An arginine at the end of a helix, set between another arginine and a tyrosine, stands out in a site rich in positive charge. The site belongs to the target, an HPF/RaiA family ribosome-associated protein from Christiangramia, and the binder is an antibody Fv. All structures here are computed, and the effect of each swap is inferred from them rather than measured.

The target sequence: MMLNQIHYVKIPESPALSNFTNRKLDLLRRRYDTIQNLHVHFKLENTRHGNAKVCAIECTTPGFRIHASATREYFEHALKTAMNELIKQLEKRNAVLQIV

The starting binder: VH: EVQLLESGGGLVQPGGSLRLSCAASGFTLSYSNMGWVRQAPGKGLEWVSSIRAYGGRTYYADSVKGRFTISRDNSKNTLYLQMNSLRAEDTAVYYCAKISYDEASLVMDYWGQGTLVTVSS VL: DIQMTQSPSSLSASVGDRVTITCRASQYIDDYLNWYQQKPGKAPKLLIYSADYLESGVPSRFSGSGSGTDFTLTISSLQPEDFATYYCQQSDSDLRTFGQGTKVEIK

Numbering runs sequentially along each chain, not by an antibody scheme. The arginine is target R31, and at the start heavy-chain R52, heavy-chain L106 and light-chain S91 all touch it. Light-chain aspartates form salt bridges with target R23, K24 and R30, while heavy-chain loops reach a second helix around target N84 and E91.

The first step pairs heavy-chain A53→S with light-chain R96→Y, and this variant is predicted to gain affinity. In CDR-H2, the alanine hydrogen-bonds to target E91 through its backbone, whereas the serine uses its hydroxyl. In CDR-L3, the arginine sits close to target R31, and the tyrosine removes that like charge without making a lasting contact of its own. Either the new bond or the relief of repulsion could help, and the binder also shifts, bringing heavy-chain Y31 against target A95. Both swaps enter the working design.

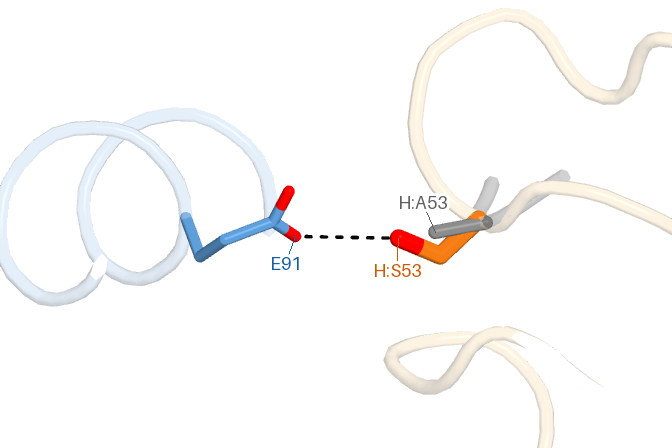
Heavy-chain A53→S is shown beside target E91, with the old binder laid onto the new pose, the old side chain gray, the new one orange and the target residue blue. In every panel, a dashed line is a polar contact in that particular model; some don't hold up in repeat predictions, and the text doesn't count them.

Swapping heavy-chain D102→Q and light-chain Y28→F greatly enhances predicted affinity. Position 102 in CDR-H3 only grazes target N84 with either side chain. In CDR-L1, the phenylalanine still lies against target R23 but lacks the tyrosine's hydrogen bond to it. These contacts do not explain so large a gain, and neither swap can be credited alone. Both are carried forward.

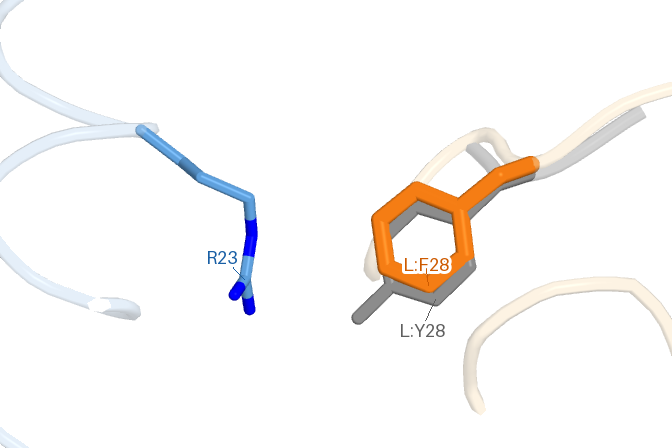
Light-chain Y28→F is shown with target R23.

For the variant with heavy-chain Y31→I and S53→R, the interface is expected to bind far worse. The tyrosine in CDR-H1 rests on target A95 and the serine bonds to target E91, but the variant cannot be placed reliably on the target. An arginine near a glutamate looks attractive, yet it may be too long for a spot that suits serine. Losing the aromatic ring could also be responsible. Neither swap is kept.

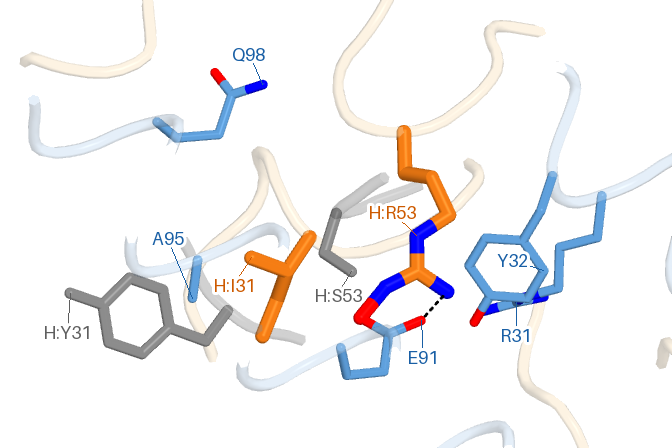
Heavy-chain S53→R and Y31→I are shown with target R31, Y32, E91, A95 and Q98.

The variant with heavy-chain R52→A and light-chain F28→L loses predicted affinity. The CDR-H2 arginine lies along target R31 and hydrogen-bonds to its backbone, and alanine does neither. The leucine trades the ring's packing on target R23 for a bond from its own backbone. Lost packing at either site is a plausible cause, and the working design stands.

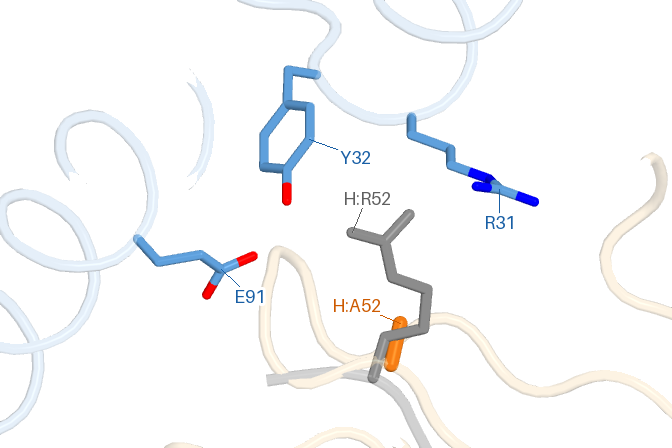
Heavy-chain R52→A is shown with target R31, Y32 and E91.

The light-chain E55→Q swap is computed to be about neutral for affinity. This CDR-L2 position has no persistent contact with the target in either form, so its charge probably matters little. Elsewhere, light-chain S50 gains a hydrogen bond to target K80, while heavy-chain E103 loses one to the backbone of target T81. The glutamate stays.

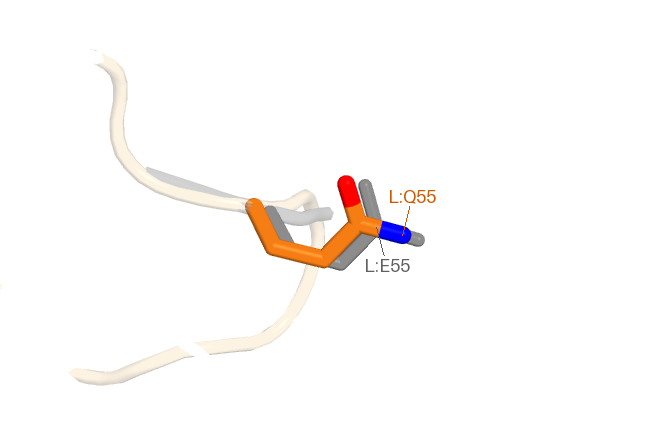
Light-chain E55→Q is shown with no target residue near enough to draw.

With heavy-chain R52→D and L106→Q, the modelled interface binds far worse. Both original side chains press against target R31, and the variant has no dependable pose. An aspartate might seem a natural partner for that arginine, but it cannot donate the hydrogen bond that heavy-chain R52 gives to the target backbone. Glutamine also makes the CDR-H3 contact surface more polar. Either could contribute, and both are dropped.

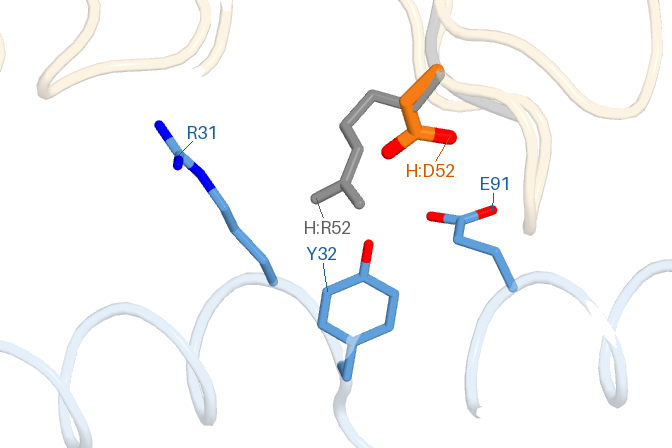
Heavy-chain R52→D is shown near target R31, Y32 and E91, with the variant laid onto the earlier design's pose.

A binder carrying heavy-chain Y101→Q and light-chain Y32→K is predicted to lose a great deal of affinity. The CDR-H3 tyrosine hydrogen-bonds to target Y32 and covers target I87, while the CDR-L1 tyrosine bonds to target K24 and lies across it and target L27. The new contacts are too uncertain to read. The step removes an aromatic contact from each helix and probably puts one lysine beside another, so it has several possible costs. Both tyrosines remain.

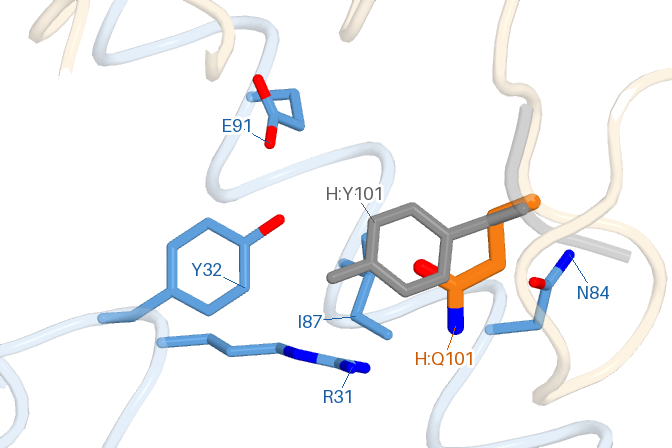
Heavy-chain Y101→Q is overlaid on the earlier design's pose, among target R31, Y32, N84, I87 and E91.

The light-chain swaps F28→E and D31→Q sharply reduce computed affinity. In the working design, the ring leans on target R23 and the aspartate forms salt bridges with both target K24 and K80. A neutral glutamine cannot make those bridges, and without a trustworthy pose there is no sign that the glutamate pairs with target R23. Moving a negative charge along CDR-L1 in this way seems a poor trade, and it is not adopted.

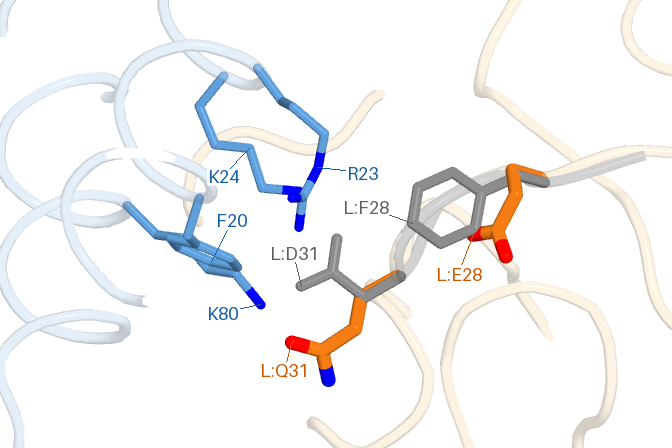
Light-chain D31→Q and F28→E are overlaid on the earlier design's pose, with target F20, R23, K24 and K80.

For the heavy-chain G55→Y variant, the interface is predicted to bind worse. The CDR-H2 glycine only brushes target N94, whereas the tyrosine settles against target D33 and T34 and bonds to the former through its backbone. However, the binder shifts: heavy-chain R52 lets go of target R31, and heavy-chain Y31 leaves target A95. The new contacts apparently fail to repay those lost, so the glycine is retained.

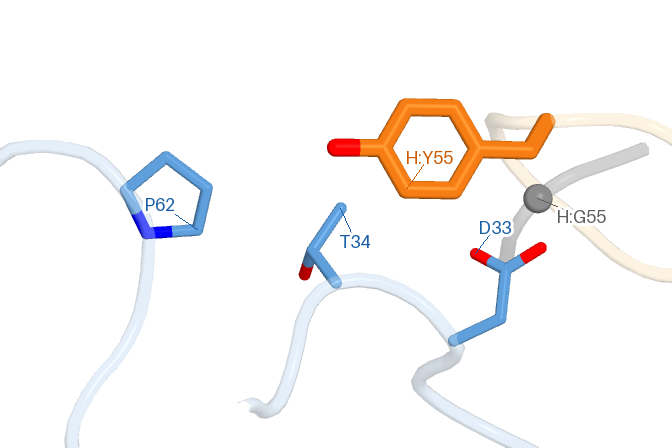
Heavy-chain G55→Y is shown with target D33, T34 and P62, with the old binder laid onto the new pose.

The variant with light-chain D31→N and D94→V suffers a large loss of predicted affinity. The first aspartate pairs with target K24 and K80, and the second, in CDR-L3, with target R31. No reliable arrangement emerges once both are gone. Asparagine has nearly the shape of aspartate, which suggests that charge matters on this basic surface, although the valine could account for much of the loss. The working design keeps both acids.

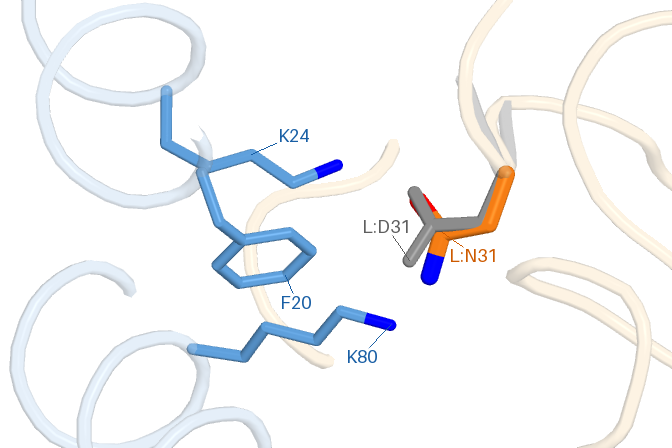
Light-chain D31→N is overlaid on the earlier design's pose, beside target F20, K24 and K80.

Swapping heavy-chain L106→E and light-chain F28→D reduces modelled affinity. Each new acid finds a partner: the glutamate keeps the leucine's packing on target R31 and adds a salt bridge, and the aspartate pairs with target R23. But the ring's packing on target R23 disappears, as does the bond from heavy-chain R52 to the backbone of target R31. Charged groups must shed water to pair, so these bridges may be worth less than what they displace. The swaps are set aside.

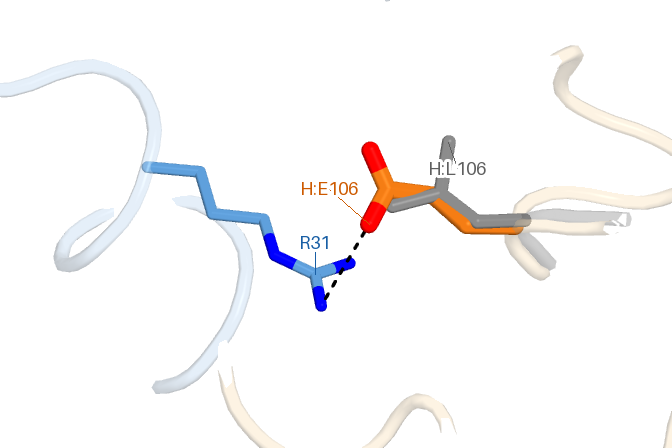
Heavy-chain L106→E is shown with target R31.

With heavy-chain G55→P and light-chain Y53→W, the interface is expected to bind worse. The CDR-L2 tryptophan covers target H77 and K80 as the tyrosine does, and the proline makes no stable contact. Next to it, heavy-chain Y54 loses its packing on target Y32 and a hydrogen bond to target T34, and meets target L97 instead. A rigid proline may reshape CDR-H2, though the larger ring could share the blame. Neither is taken up.

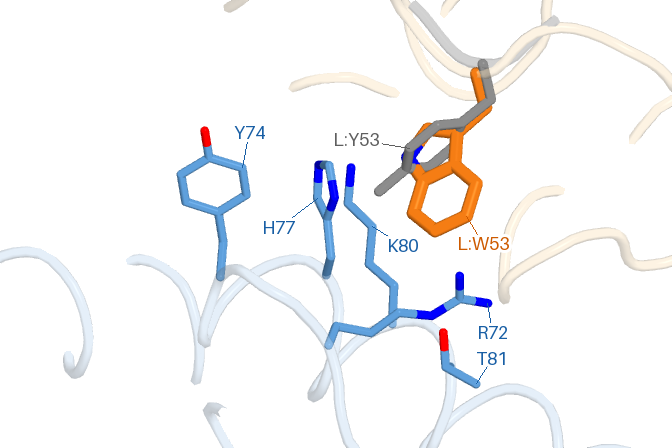
Light-chain Y53→W is shown with target R72, Y74, H77, K80 and T81.

The variant with light-chain F28→I and D92→R is computed to lose affinity heavily. The isoleucine takes away the flat ring against target R23. The CDR-L3 aspartate by now only skims target L27, R30 and R31, but an arginine there would bring positive charge toward two target arginines. Repulsion is a reasonable guess, though the pose is too uncertain to show it. The working design is unchanged.

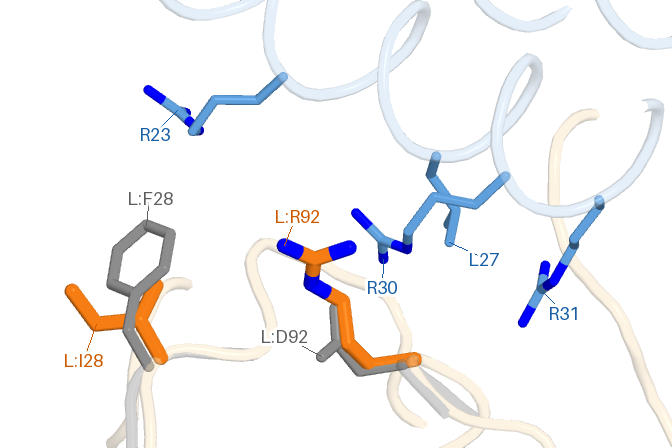
Light-chain D92→R and F28→I are overlaid on the earlier design's pose, with target R23, L27, R30 and R31.

The light-chain swaps S50→W and Y53→L reduce predicted affinity. Both lie in CDR-L2, where the serine hardly reaches target K80 and the tyrosine covers target H77 and K80. The tryptophan now presses on target K24 and K80, but the leucine leaves target H77 and keeps only a faint touch on the lysine at 80. A ring at the new position apparently does not make up for the one removed, even though light-chain D92 gains a salt bridge to target R30. Neither swap is kept.

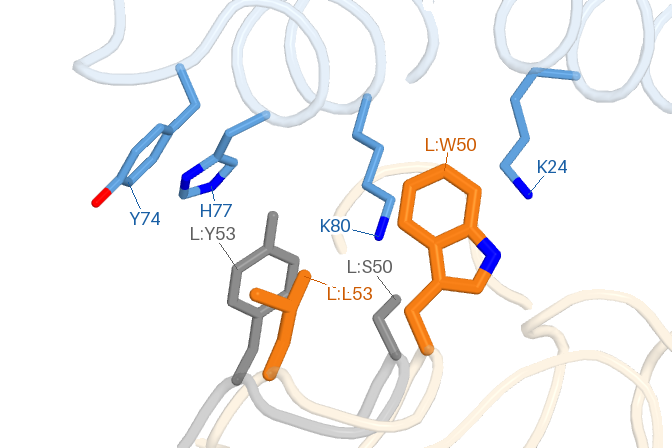
Light-chain Y53→L and S50→W are shown with target K24, Y74, H77 and K80.

For the light-chain D92→Y variant, the modelled interface binds better. Where the aspartate makes only glancing contact, the tyrosine residue hydrogen-bonds through its backbone to target R30 and R31. Because this is a single swap, the gain belongs to it. The ring's role is less clear, and it may help by settling the loop so that the main chain faces the arginines. The tyrosine joins the working design.

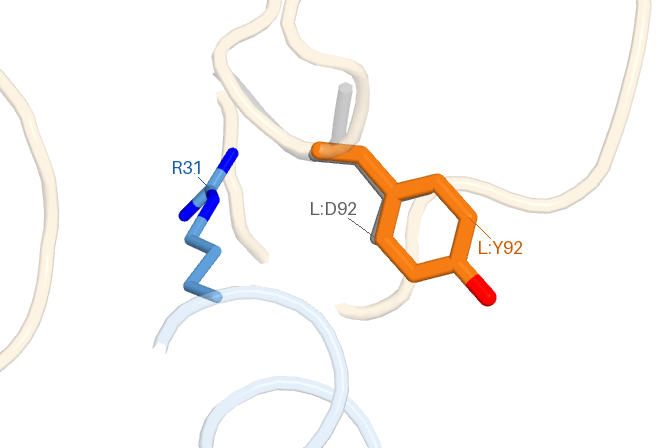
Light-chain D92→Y is shown with target R31.

The variant with heavy-chain R52→T and M108→F is predicted to lose much of its affinity. Threonine gives up both the packing on target R31 and the bond to its backbone. Position 108 in CDR-H3 has no lasting target contact in either form, so any effect of the phenylalanine is probably indirect. Heavy-chain E103 also loses its bond to the backbone of target T81, and light-chain Y53 slips off target H77. The result again suggests that heavy-chain R52 matters, without isolating it, and both swaps are discarded.

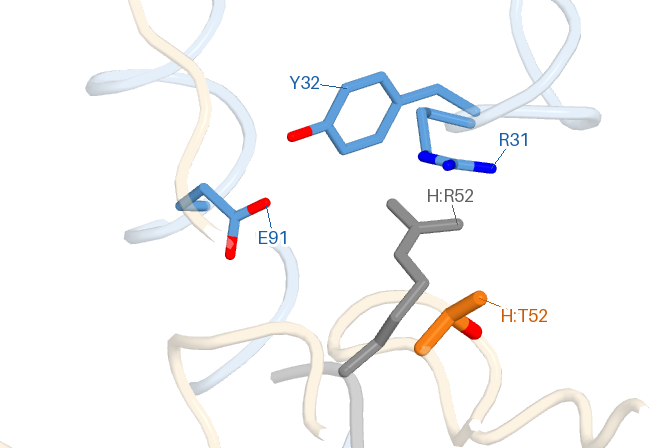
Heavy-chain R52→T is shown with target R31, Y32 and E91.

The heavy-chain Y54→F swap is about neutral for computed affinity. The CDR-H2 tyrosine rests on target Y32 and N94 and hydrogen-bonds to target D33 and T34. Phenylalanine loses those bonds but keeps the packing and extends it to target T34. The ring thus seems to matter more than the hydroxyl, whose bonds may only replace ones to water. With no clear gain, the tyrosine stays.

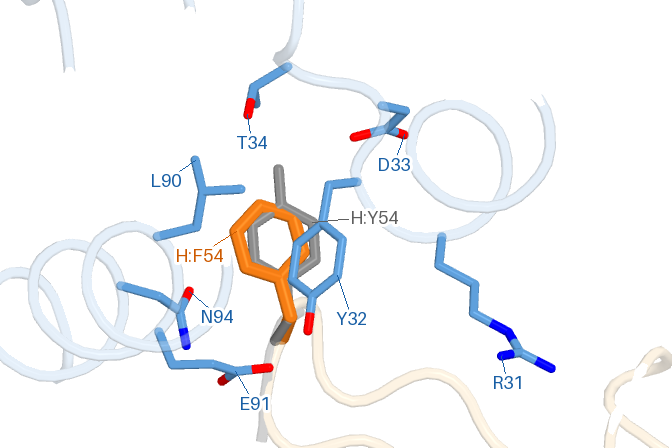
Heavy-chain Y54→F is shown with target R31, Y32, D33, T34, L90, E91 and N94.

With heavy-chain Y54→F and G55→N together, the interface is expected to bind much as before. The phenylalanine again drops the bonds to target D33 and T34 and stays against target Y32 and N94, now bonding to the latter through its backbone. The asparagine loses the glycine's slight touch on target N94. Asparagine can adopt some backbone angles typical of glycine, which may be why it is tolerated where the tyrosine and proline variants fare worse. Neither swap is carried forward.

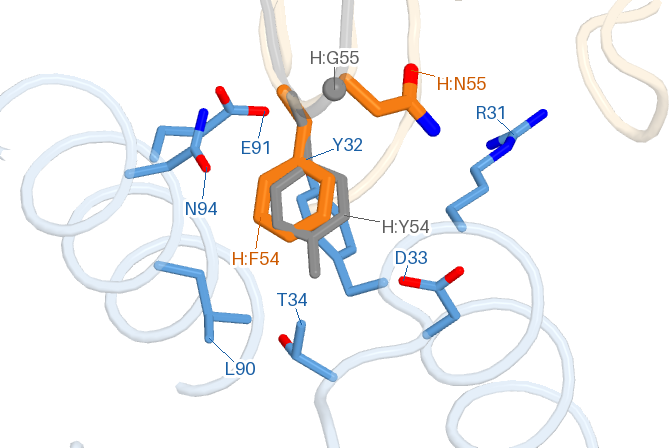
Heavy-chain Y54→F and G55→N are shown with target R31, Y32, D33, T34, L90, E91 and N94.

The best design overall carries heavy-chain A53→S and D102→Q with light-chain Y28→F, D92→Y and R96→Y. It is predicted to bind far better than the start, and its interface is modelled with confidence.

The final binder: VH: EVQLLESGGGLVQPGGSLRLSCAASGFTLSYSNMGWVRQAPGKGLEWVSSIRSYGGRTYYADSVKGRFTISRDNSKNTLYLQMNSLRAEDTAVYYCAKISYQEASLVMDYWGQGTLVTVSS VL: DIQMTQSPSSLSASVGDRVTITCRASQFIDDYLNWYQQKPGKAPKLLIYSADYLESGVPSRFSGSGSGTDFTLTISSLQPEDFATYYCQQSYSDLYTFGQGTKVEIK

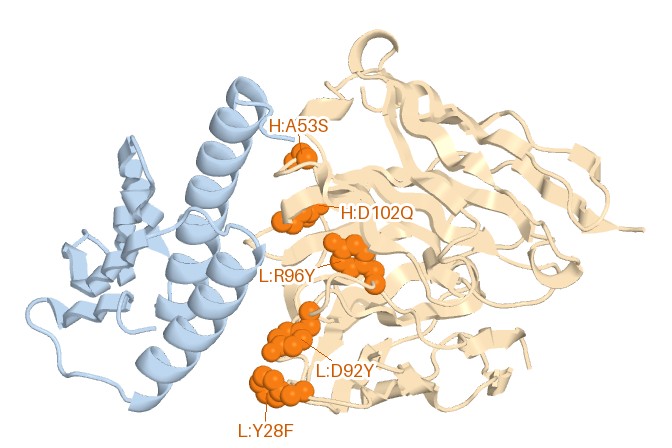
The whole final complex is shown with the target pale blue, the binder pale orange and the side chains that differ from the start as orange spheres.

Against this target's basic helix, the predictions favor a mix of acids and aromatic rings. Light-chain D30, D31 and D94 between them pair with target R23, K24 and R31 and the nearby K80. Light-chain F28 and Y32 lie over target R23, K24 and L27, and the backbones of light-chain S91 and Y92 meet target R30 and R31. Heavy-chain position 52 appears to want an arginine that can reach the backbone of target R31, although every swap there comes with a second change.

Along the other helix, the predictions favor rings at light-chain 53 and heavy-chain 101, 54 and 31, covering target H77, K80, I87, N94 and A95, with either tyrosine or phenylalanine serving at heavy-chain 54. A small hydrogen-bond donor at heavy-chain 53 suits target E91, and heavy-chain E103 and A104 hold target T81 and N84. The computed outcomes argue against new positive charge facing the basic patch, neutralizing the paired aspartates, trading contact rings for aliphatic or charged side chains, and a bulky or rigid residue at heavy-chain 55.